# Tuning a nanobody against an HPr phosphocarrier protein

The starting design is a 121-residue nanobody set against a largely helical surface of an HPr family phosphocarrier protein from a Planctomycetota bacterium. All structures and binding effects here are computed predictions, not laboratory measurements.

Target: MSEEVQAEVVLKNKYGLHARPATLIAQTAKPFRSTISLEKDGTRVDAKSIFGMLTLAAESGSRLIITARGEDASEAVARLSEVIESFDVDD

Starting design: QVQLVETGGGSVQAGDSLTLSCAASERIEGAEAIGWYRQVPGKEREPVAALIIDDDGTNYADSVEGRFTISRDNAKNTMYLRMSSLKPEDTAVYYCAALYPYSPKKQRLYWGQGTQVTVSS

The two are predicted to dock like this:
Amino acid sequence: MSEEVQAEVVLKNKYGLHARPATLIAQTAKPFRSTISLEKDGTRVDAKSIFGMLTLAAESGSRLIITARGEDASEAVARLSEVIESFDVDD
Amino acid sequence: QVQLVETGGGSVQAGDSLTLSCAASERIEGAEAIGWYRQVPGKEREPVAALIIDDDGTNYADSVEGRFTISRDNAKNTMYLRMSSLKPEDTAVYYCAALYPYSPKKQRLYWGQGTQVTVSS
Repeated sequence: MSEEVQAEVVLKNKYGLHARPATLIAQTAKPFRSTISLEKDGTRVDAKSIFGMLTLAAESGSRLIITARGEDASEAVARLSEVIESFDVDD
Repeated sequence: QVQLVETGGGSVQAGDSLTLSCAASERIEGAEAIGWYRQVPGKEREPVAALIIDDDGTNYADSVEGRFTISRDNAKNTMYLRMSSLKPEDTAVYYCAALYPYSPKKQRLYWGQGTQVTVSS
């Protein structure tokens, strides 16, 4: 059975989950073998898809849940948490 | 209000190429991102391709990478999806989408009504 791992992060950058942050998340997620989702308020999308994530319309301050399932799930969640938490506040 | 209208769908044979067009009622270069989704009956709409206007960066679903190309023509306010080496699995309704800013911190996502692509064996 593949491991499922979750973490909660808060989106702190000024303009929220627009195209540039979504691109960085997708690029970070793509090399992992795990399936990875990003969830806001019960709506879940594929973290490897830019447009999927844009449909969340997540604003600054949004709480997001990262879920990964697969053999590299722990590493995927840790890396994505780090990337999201380090977004430039002015972005 | 931004309106998006897809054209170019149709029926083709496996291995064929097809190009979809999506005309926008607003300037394409004013968007933050443009893209394409597809939906197979009984399944959820899935992302196919995206293009970031600022740097022309692209992102493709694994199932279409190397075969599909998203592009735009600013003069015509149109985005395109060039699909080559089509497979029966590519059969779906294809939707264009665009993300436009409408205030300093707000963006709005617009969708087309979709165009059918059918790929026969």

Residues are numbered sequentially along each chain, not by an antibody scheme. The binder's A33, Y37, A97 and L109 gather around target F51. Binder I52 and N59 meet target I50, L99 rests against target L54, and E32 hydrogen-bonds to the backbone of target A19. Binder E65 forms a salt bridge with target K30.

Each design is made from the best one so far, called the baseline, and compared with it.

## A33Y/L99M

Does predicted binding go up, go down or stay flat after A33Y/L99M? It goes down. Binder A33 in CDR1 lies against target F51, and L99 in CDR3 against target L54, but the variant cannot be placed reliably. Tyrosine may be too large for the alanine's space, though methionine could share the blame.

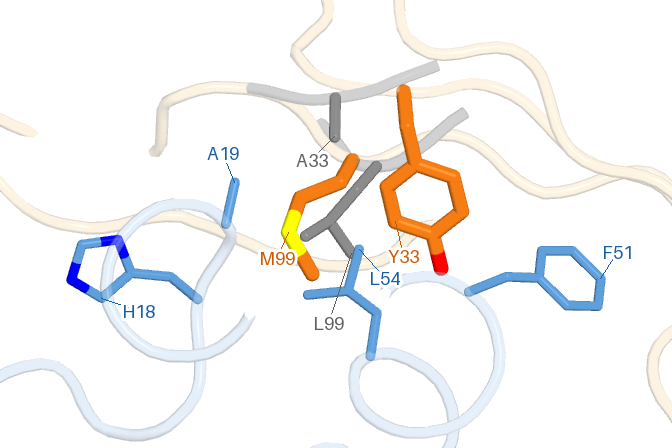
A33Y/L99M near target H18, A19, F51 and L54, with old side chains gray, new ones orange and target residues blue. Here and below, any dashes link polar atoms that lie close in one sampled model; the text counts only contacts that most of the models share.

## G57I

Which is predicted to bind more strongly, G57I or the baseline? The variant, by a wide margin. Glycine at this CDR2 position offers no side chain, whereas isoleucine settles against target T23, probably burying nonpolar surface on that helix. Binder N59 also gains a hydrogen bond to the backbone of target K48. G57I joins the baseline.

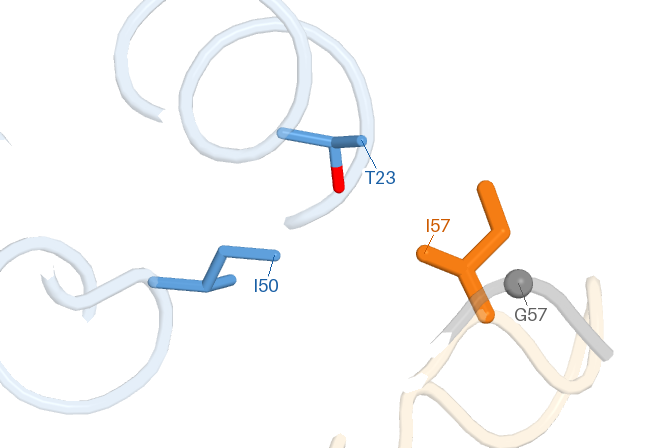
G57I beside target T23 and I50.

## I52F/N59S

Is modelled binding increased, decreased or unchanged by I52F/N59S? It is sharply decreased. In CDR2, I52 touches target A19 and I50, while N59 hydrogen-bonds to the backbone of target K48 and I50. The variant has no dependable pose. Phenylalanine may crowd its neighbours, or serine may be too short to make those bonds.

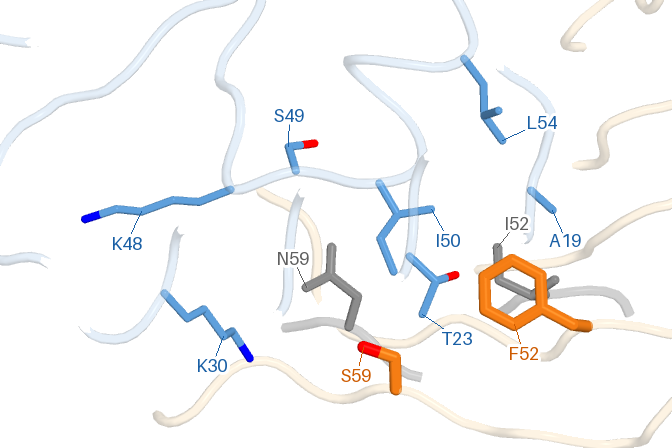
I52F/N59S among target A19, T23, K30, K48, S49, I50 and L54.

## I34T/N59Q

What happens to predicted binding after I34T/N59Q? It falls. CDR1 position 34 only grazes target F51 either way, and glutamine keeps the asparagine's backbone bonds. Yet binder P47, I57 and Y60 lose their contacts with target S49, T23 and K30, respectively, while binder K106 gains a salt bridge to target E59. The longer amide or the altered CDR1 may shift how the binder sits.

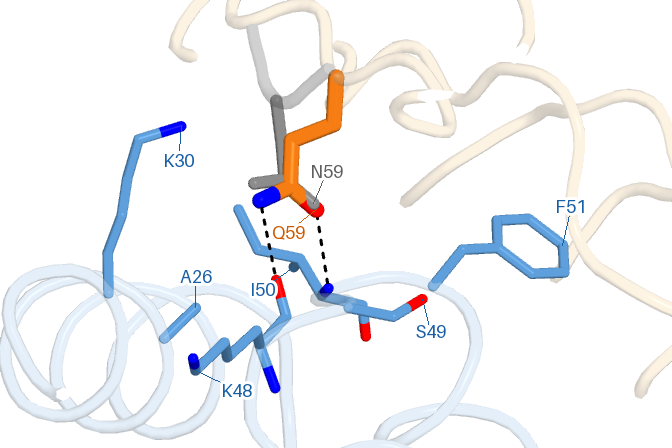
N59Q near target A26, K30, K48, S49, I50 and F51.

## A50W/D55E

Does the prediction favor A50W/D55E or the baseline? The baseline, strongly. Binder A50 in CDR2 sits against target F51, while D55 has no lasting contact, and the variant yields no trustworthy complex. Tryptophan is the likelier culprit, since it may fill the space the target's ring needs.

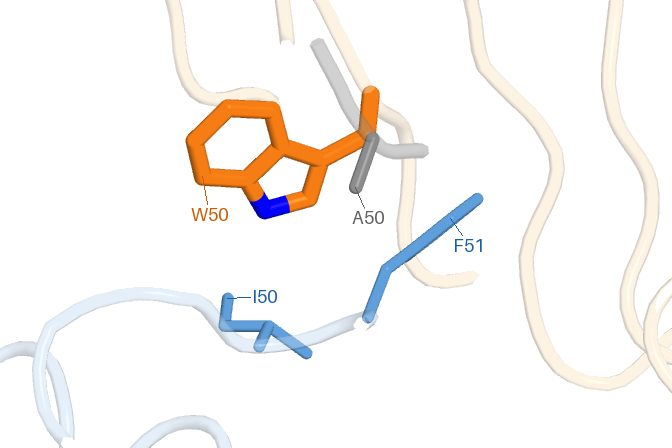
A50W beside target I50 and F51.

## Y102D/L109W

How would you classify the computed effect of Y102D/L109W on binding? As an increase. In CDR3, L109 touches only target F51 in this baseline, whereas tryptophan spans F51, L54 and T55. Position 102 stays clear of the target, and binder P47 loses target S49. The broad ring plausibly covers the hydrophobic patch better, although neither change is tested alone. Both are carried forward.

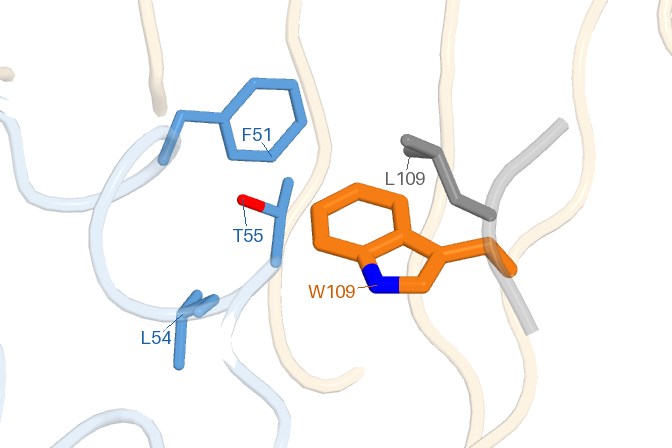
L109W against target F51, L54 and T55.

## I57L/L99F

Is predicted binding up, down or flat with I57L/L99F? Far down. Binder I57 fits against target T23, but leucine only brushes T23, Q27 and I50. Phenylalanine at 99 keeps target L54, while binder K105 loses target K14 and Y15. Leucine has isoleucine's size but branches farther out, so shape may matter here, though the bulkier F99 could also be responsible.

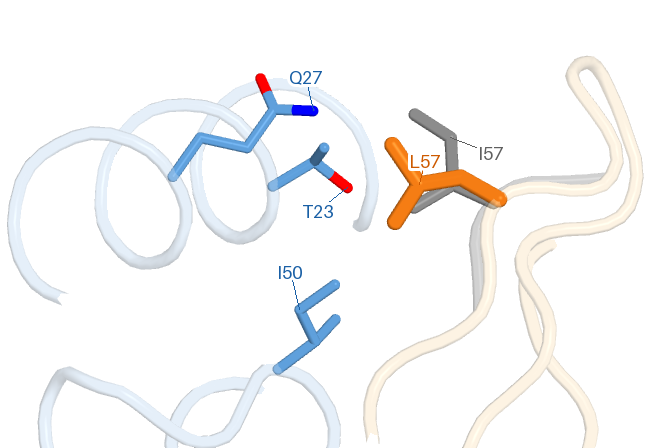
I57L near target T23, Q27 and I50.

## Q107W

Which should bind more strongly, Q107W or the baseline? Neither, as they look equivalent in the prediction. Glutamine in CDR3 skims target H18, and tryptophan lies against both Y15 and H18. The added contact with this target loop brings no evident benefit, so Q107 stays.

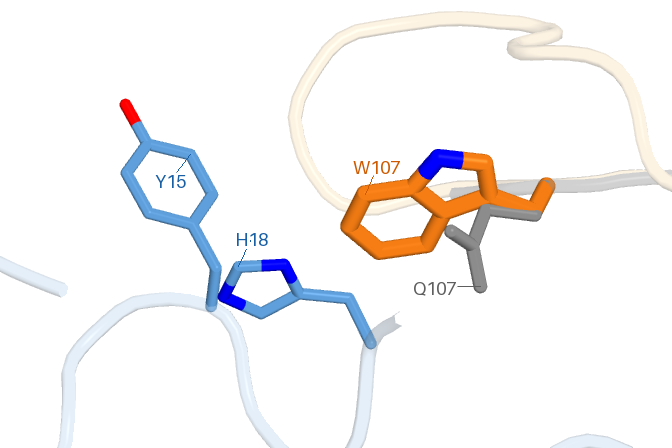
Q107W beside target Y15 and H18.

## I52V/D55T

Does I52V/D55T increase expected binding, decrease it or leave it alone? It increases it. Valine keeps isoleucine's contacts with target A19 and I50, and binder position 55 remains unengaged. The contacts do not explain the gain, which might come from a more comfortable fit or from removing a charge in CDR2. Both changes enter the baseline.

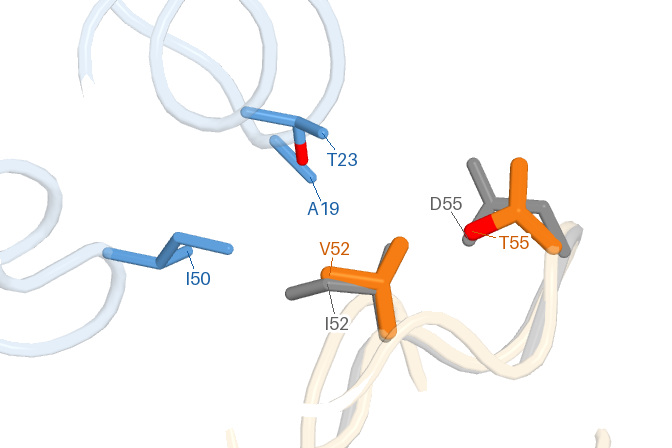
I52V/D55T near target A19, T23 and I50.

## P101V/K105G

Where does predicted binding go after P101V/K105G? It stays flat. In CDR3, glycine gives up the lysine's contacts with target K14 and Y15, while binder P104 moves against Y15. Position 101 holds no contact either way. The lysine seems dispensable, but the baseline stands.

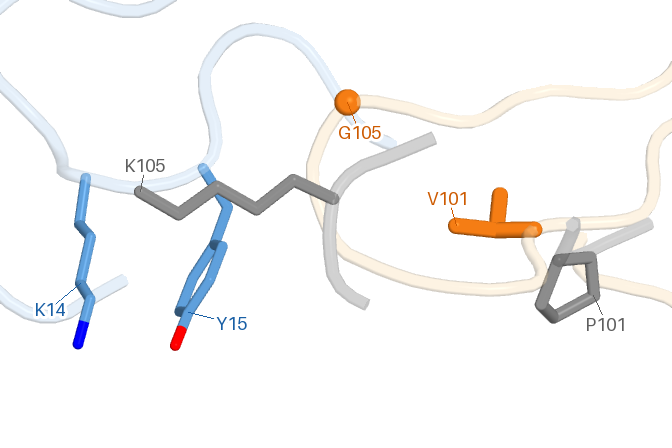
P101V/K105G near target K14 and Y15.

## P104G/K105G

How does P104G/K105G rank against the baseline? Their predicted binding is about equal. The two glycines remove both the proline's light touch on target Y15 and the lysine's contacts with K14 and Y15. With P104 no longer there to compensate, this suggests that the target loop contributes little.

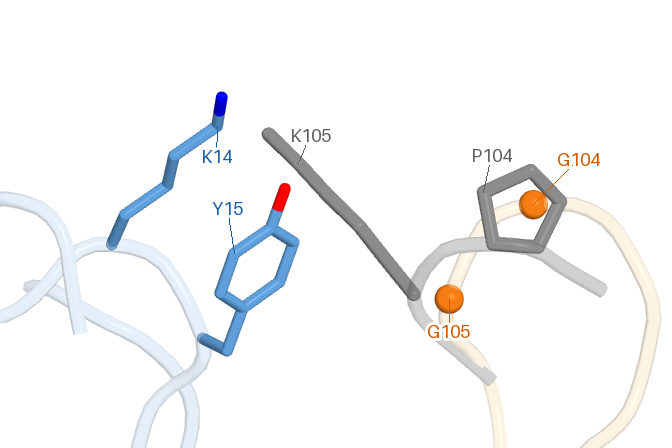
P104G/K105G near target K14 and Y15.

## G35L/I57T

Does G35L/I57T raise, lower or preserve modelled binding? It lowers it greatly. Leucine in CDR1 turns a faint contact with target F51 into a full one, while the smaller, polar threonine only skims target T23 and Q27. Binder Y37 loses its hydrogen bond and packing with F51, and V52 loses target I50. New contacts, including a salt bridge from binder D54 to target R20, do not compensate. Crowding around F51 and a looser hold on T23 are both plausible causes.

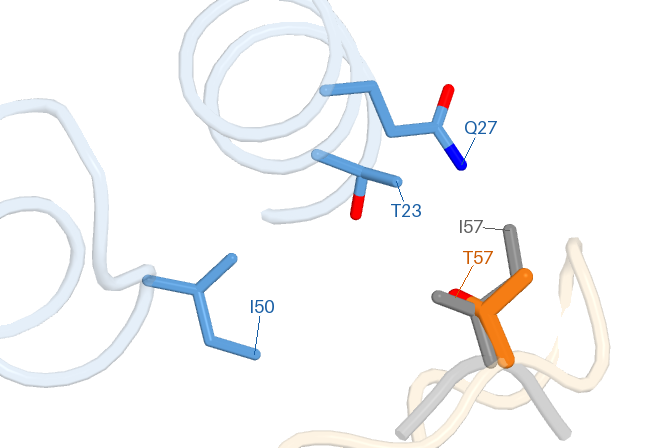
I57T near target T23, Q27 and I50.

## P104G/Q107R

Up, down or flat for P104G/Q107R? Predicted binding is flat. Arginine reaches target H18 more fully than glutamine does, and glycine drops the proline's slight contact with target Y15. Neither appears to matter much, unless they cancel.

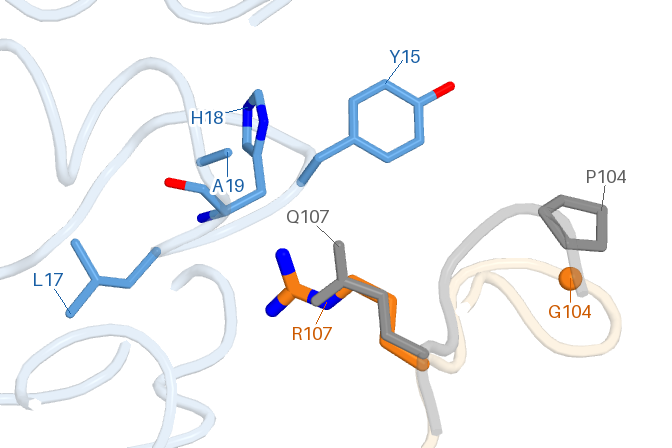
P104G/Q107R near target Y15, L17, H18 and A19.

## I57M/L99G

Which is the stronger predicted binder, I57M/L99G or the baseline? The baseline, by far. Methionine keeps target T23 and adds Q27 and I50, but glycine at 99 abandons target L54. Uncovering that leucine is a likely cost, although the flexible methionine may also fit less well despite touching more.

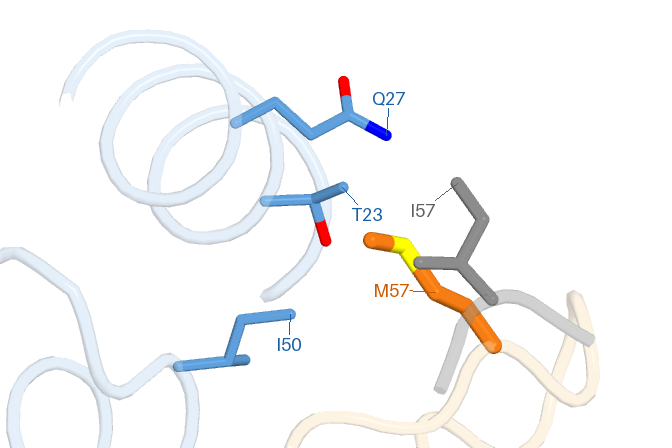
I57M against target T23, Q27 and I50.

## L99I

Is computed binding increased, decreased or unchanged by L99I? Essentially unchanged. Isoleucine retains the leucine's contact with target L54 and adds F51. Either branched aliphatic side chain seems to serve, and L99 remains.

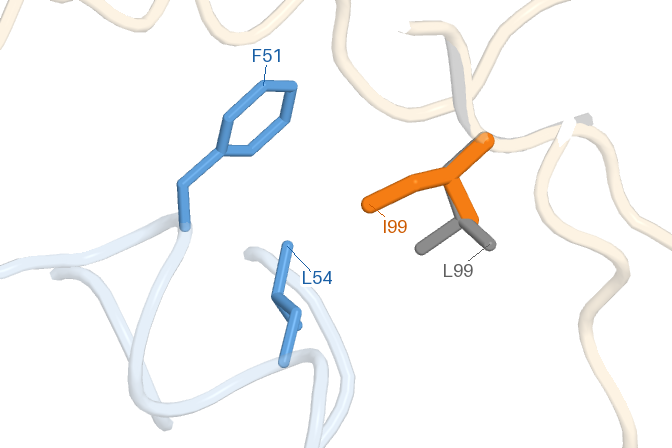
L99I beside target F51 and L54.

## P101V/P104G

Which way does predicted binding move with P101V/P104G? It holds level. Position 101 stays off the target, glycine loses the proline's marginal contact with Y15, and binder K105 lets go of target K14. These CDR3 prolines do not appear essential.

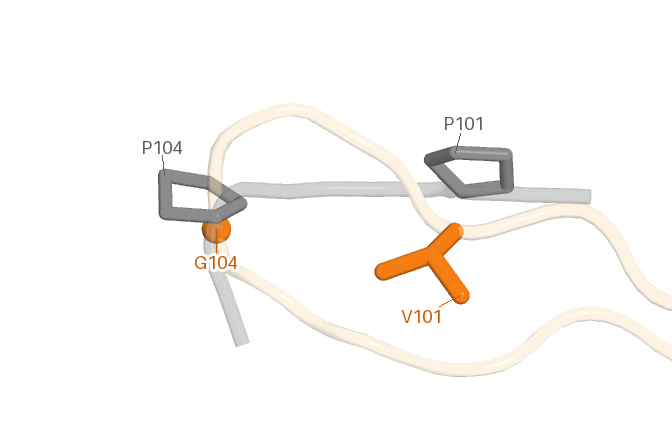
P101V/P104G, with no target residue close enough to be drawn.

## Q107R

Does Q107R alone outrank the baseline? No, the two are predicted to bind alike. Arginine again makes fuller contact with target H18 than glutamine, while binder K105 loses target K14. As with tryptophan, reaching the histidine earns nothing evident.

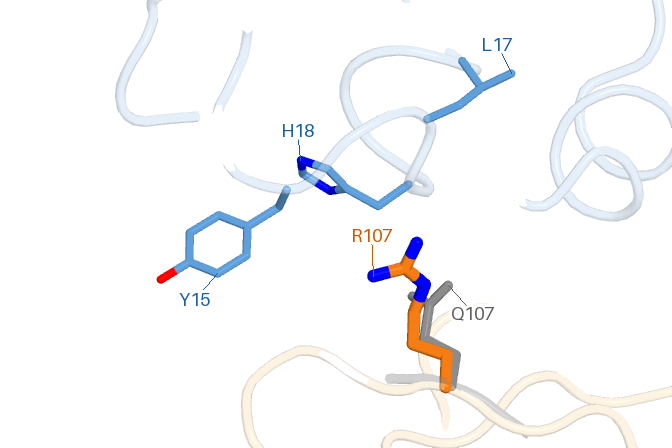
Q107R near target Y15, L17 and H18.

## N59I/P104W

What is the expected effect of N59I/P104W on binding? A large decrease. The baseline's N59 bonds to the backbone of target K48 and I50, and P104 just brushes target Y15. No convincing pose emerges for the variant. Isoleucine's side chain cannot form hydrogen bonds, which is a likely reason, though a bulky W104 may contribute.

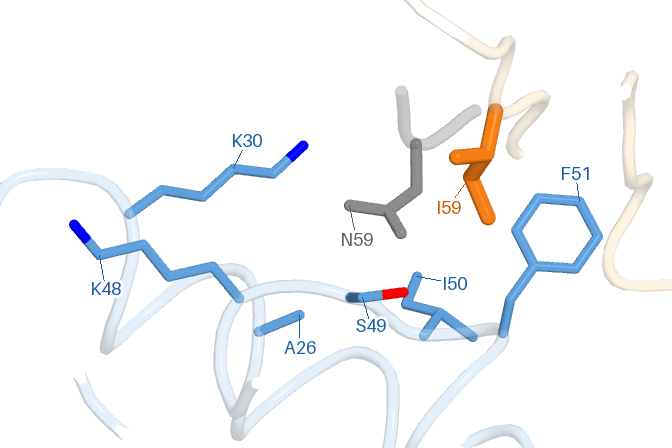
N59I near target A26, K30, K48, S49, I50 and F51.

## D56G/Q107R

Does predicted binding rise, fall or hold after D56G/Q107R? It holds. CDR2 position 56 has no stable target contact as aspartate or glycine, and arginine once more leans on target H18. The baseline is kept.

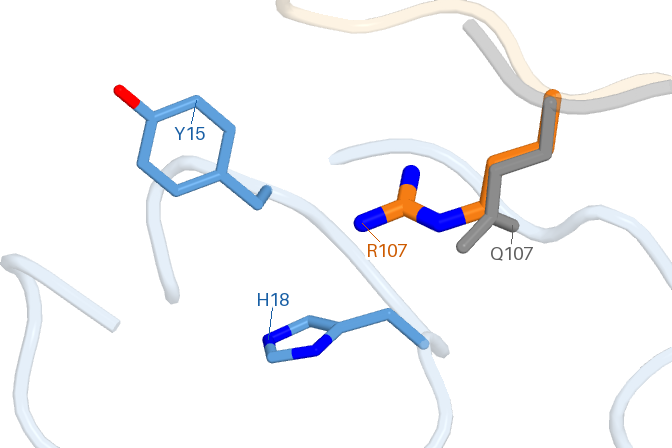
Q107R beside target Y15 and H18.

## What this target wants

The best design carries I52V/D55T/G57I/Y102D/L109W. It is predicted to bind far better than the start, with a confidently modelled interface.

Final design: QVQLVETGGGSVQAGDSLTLSCAASERIEGAEAIGWYRQVPGKEREPVAALVIDTDITNYADSVEGRFTISRDNAKNTMYLRMSSLKPEDTAVYYCAALYPDSPKKQRWYWGQGTQVTVSS

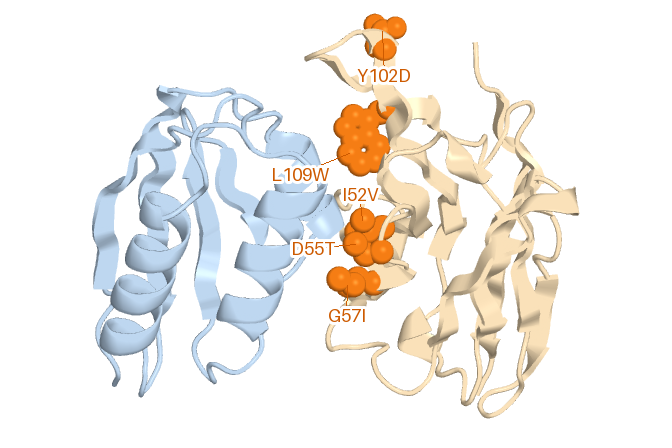
The final complex, with the target pale blue, the binder pale orange and side chains that differ from the start as orange spheres.

The predictions favor a close hydrophobic fit around target F51, L54 and T55. On the binder, that means a broad tryptophan at 109, leucine or isoleucine at 99, and Y37 bonding to the backbone of F51. Positions 33, 35 and 50 are best left small, since each design that enlarges one fares worse, though always alongside another change.

In CDR2, the predictions favor isoleucine at 57 against target T23, the one gain traced to a single change. They also favor a compact valine at 52 against target A19 and I50, and asparagine at 59 for the backbone of target K48 and I50. Designs with leucine, threonine or methionine at 57, phenylalanine at 52, or a replacement for N59 all lose ground, again in paired changes.

Around this core, binder E32 bonds to the backbone of target A19, and D62 and E65 pair with target K30, though none of the three is varied. Binder positions 101, 104, 105 and 107 tolerate several substitutions, and extra contact with target Y15 and H18 brings no predicted gain. Above all, the predictions argue against crowding F51 and I50 or leaving L54 uncovered.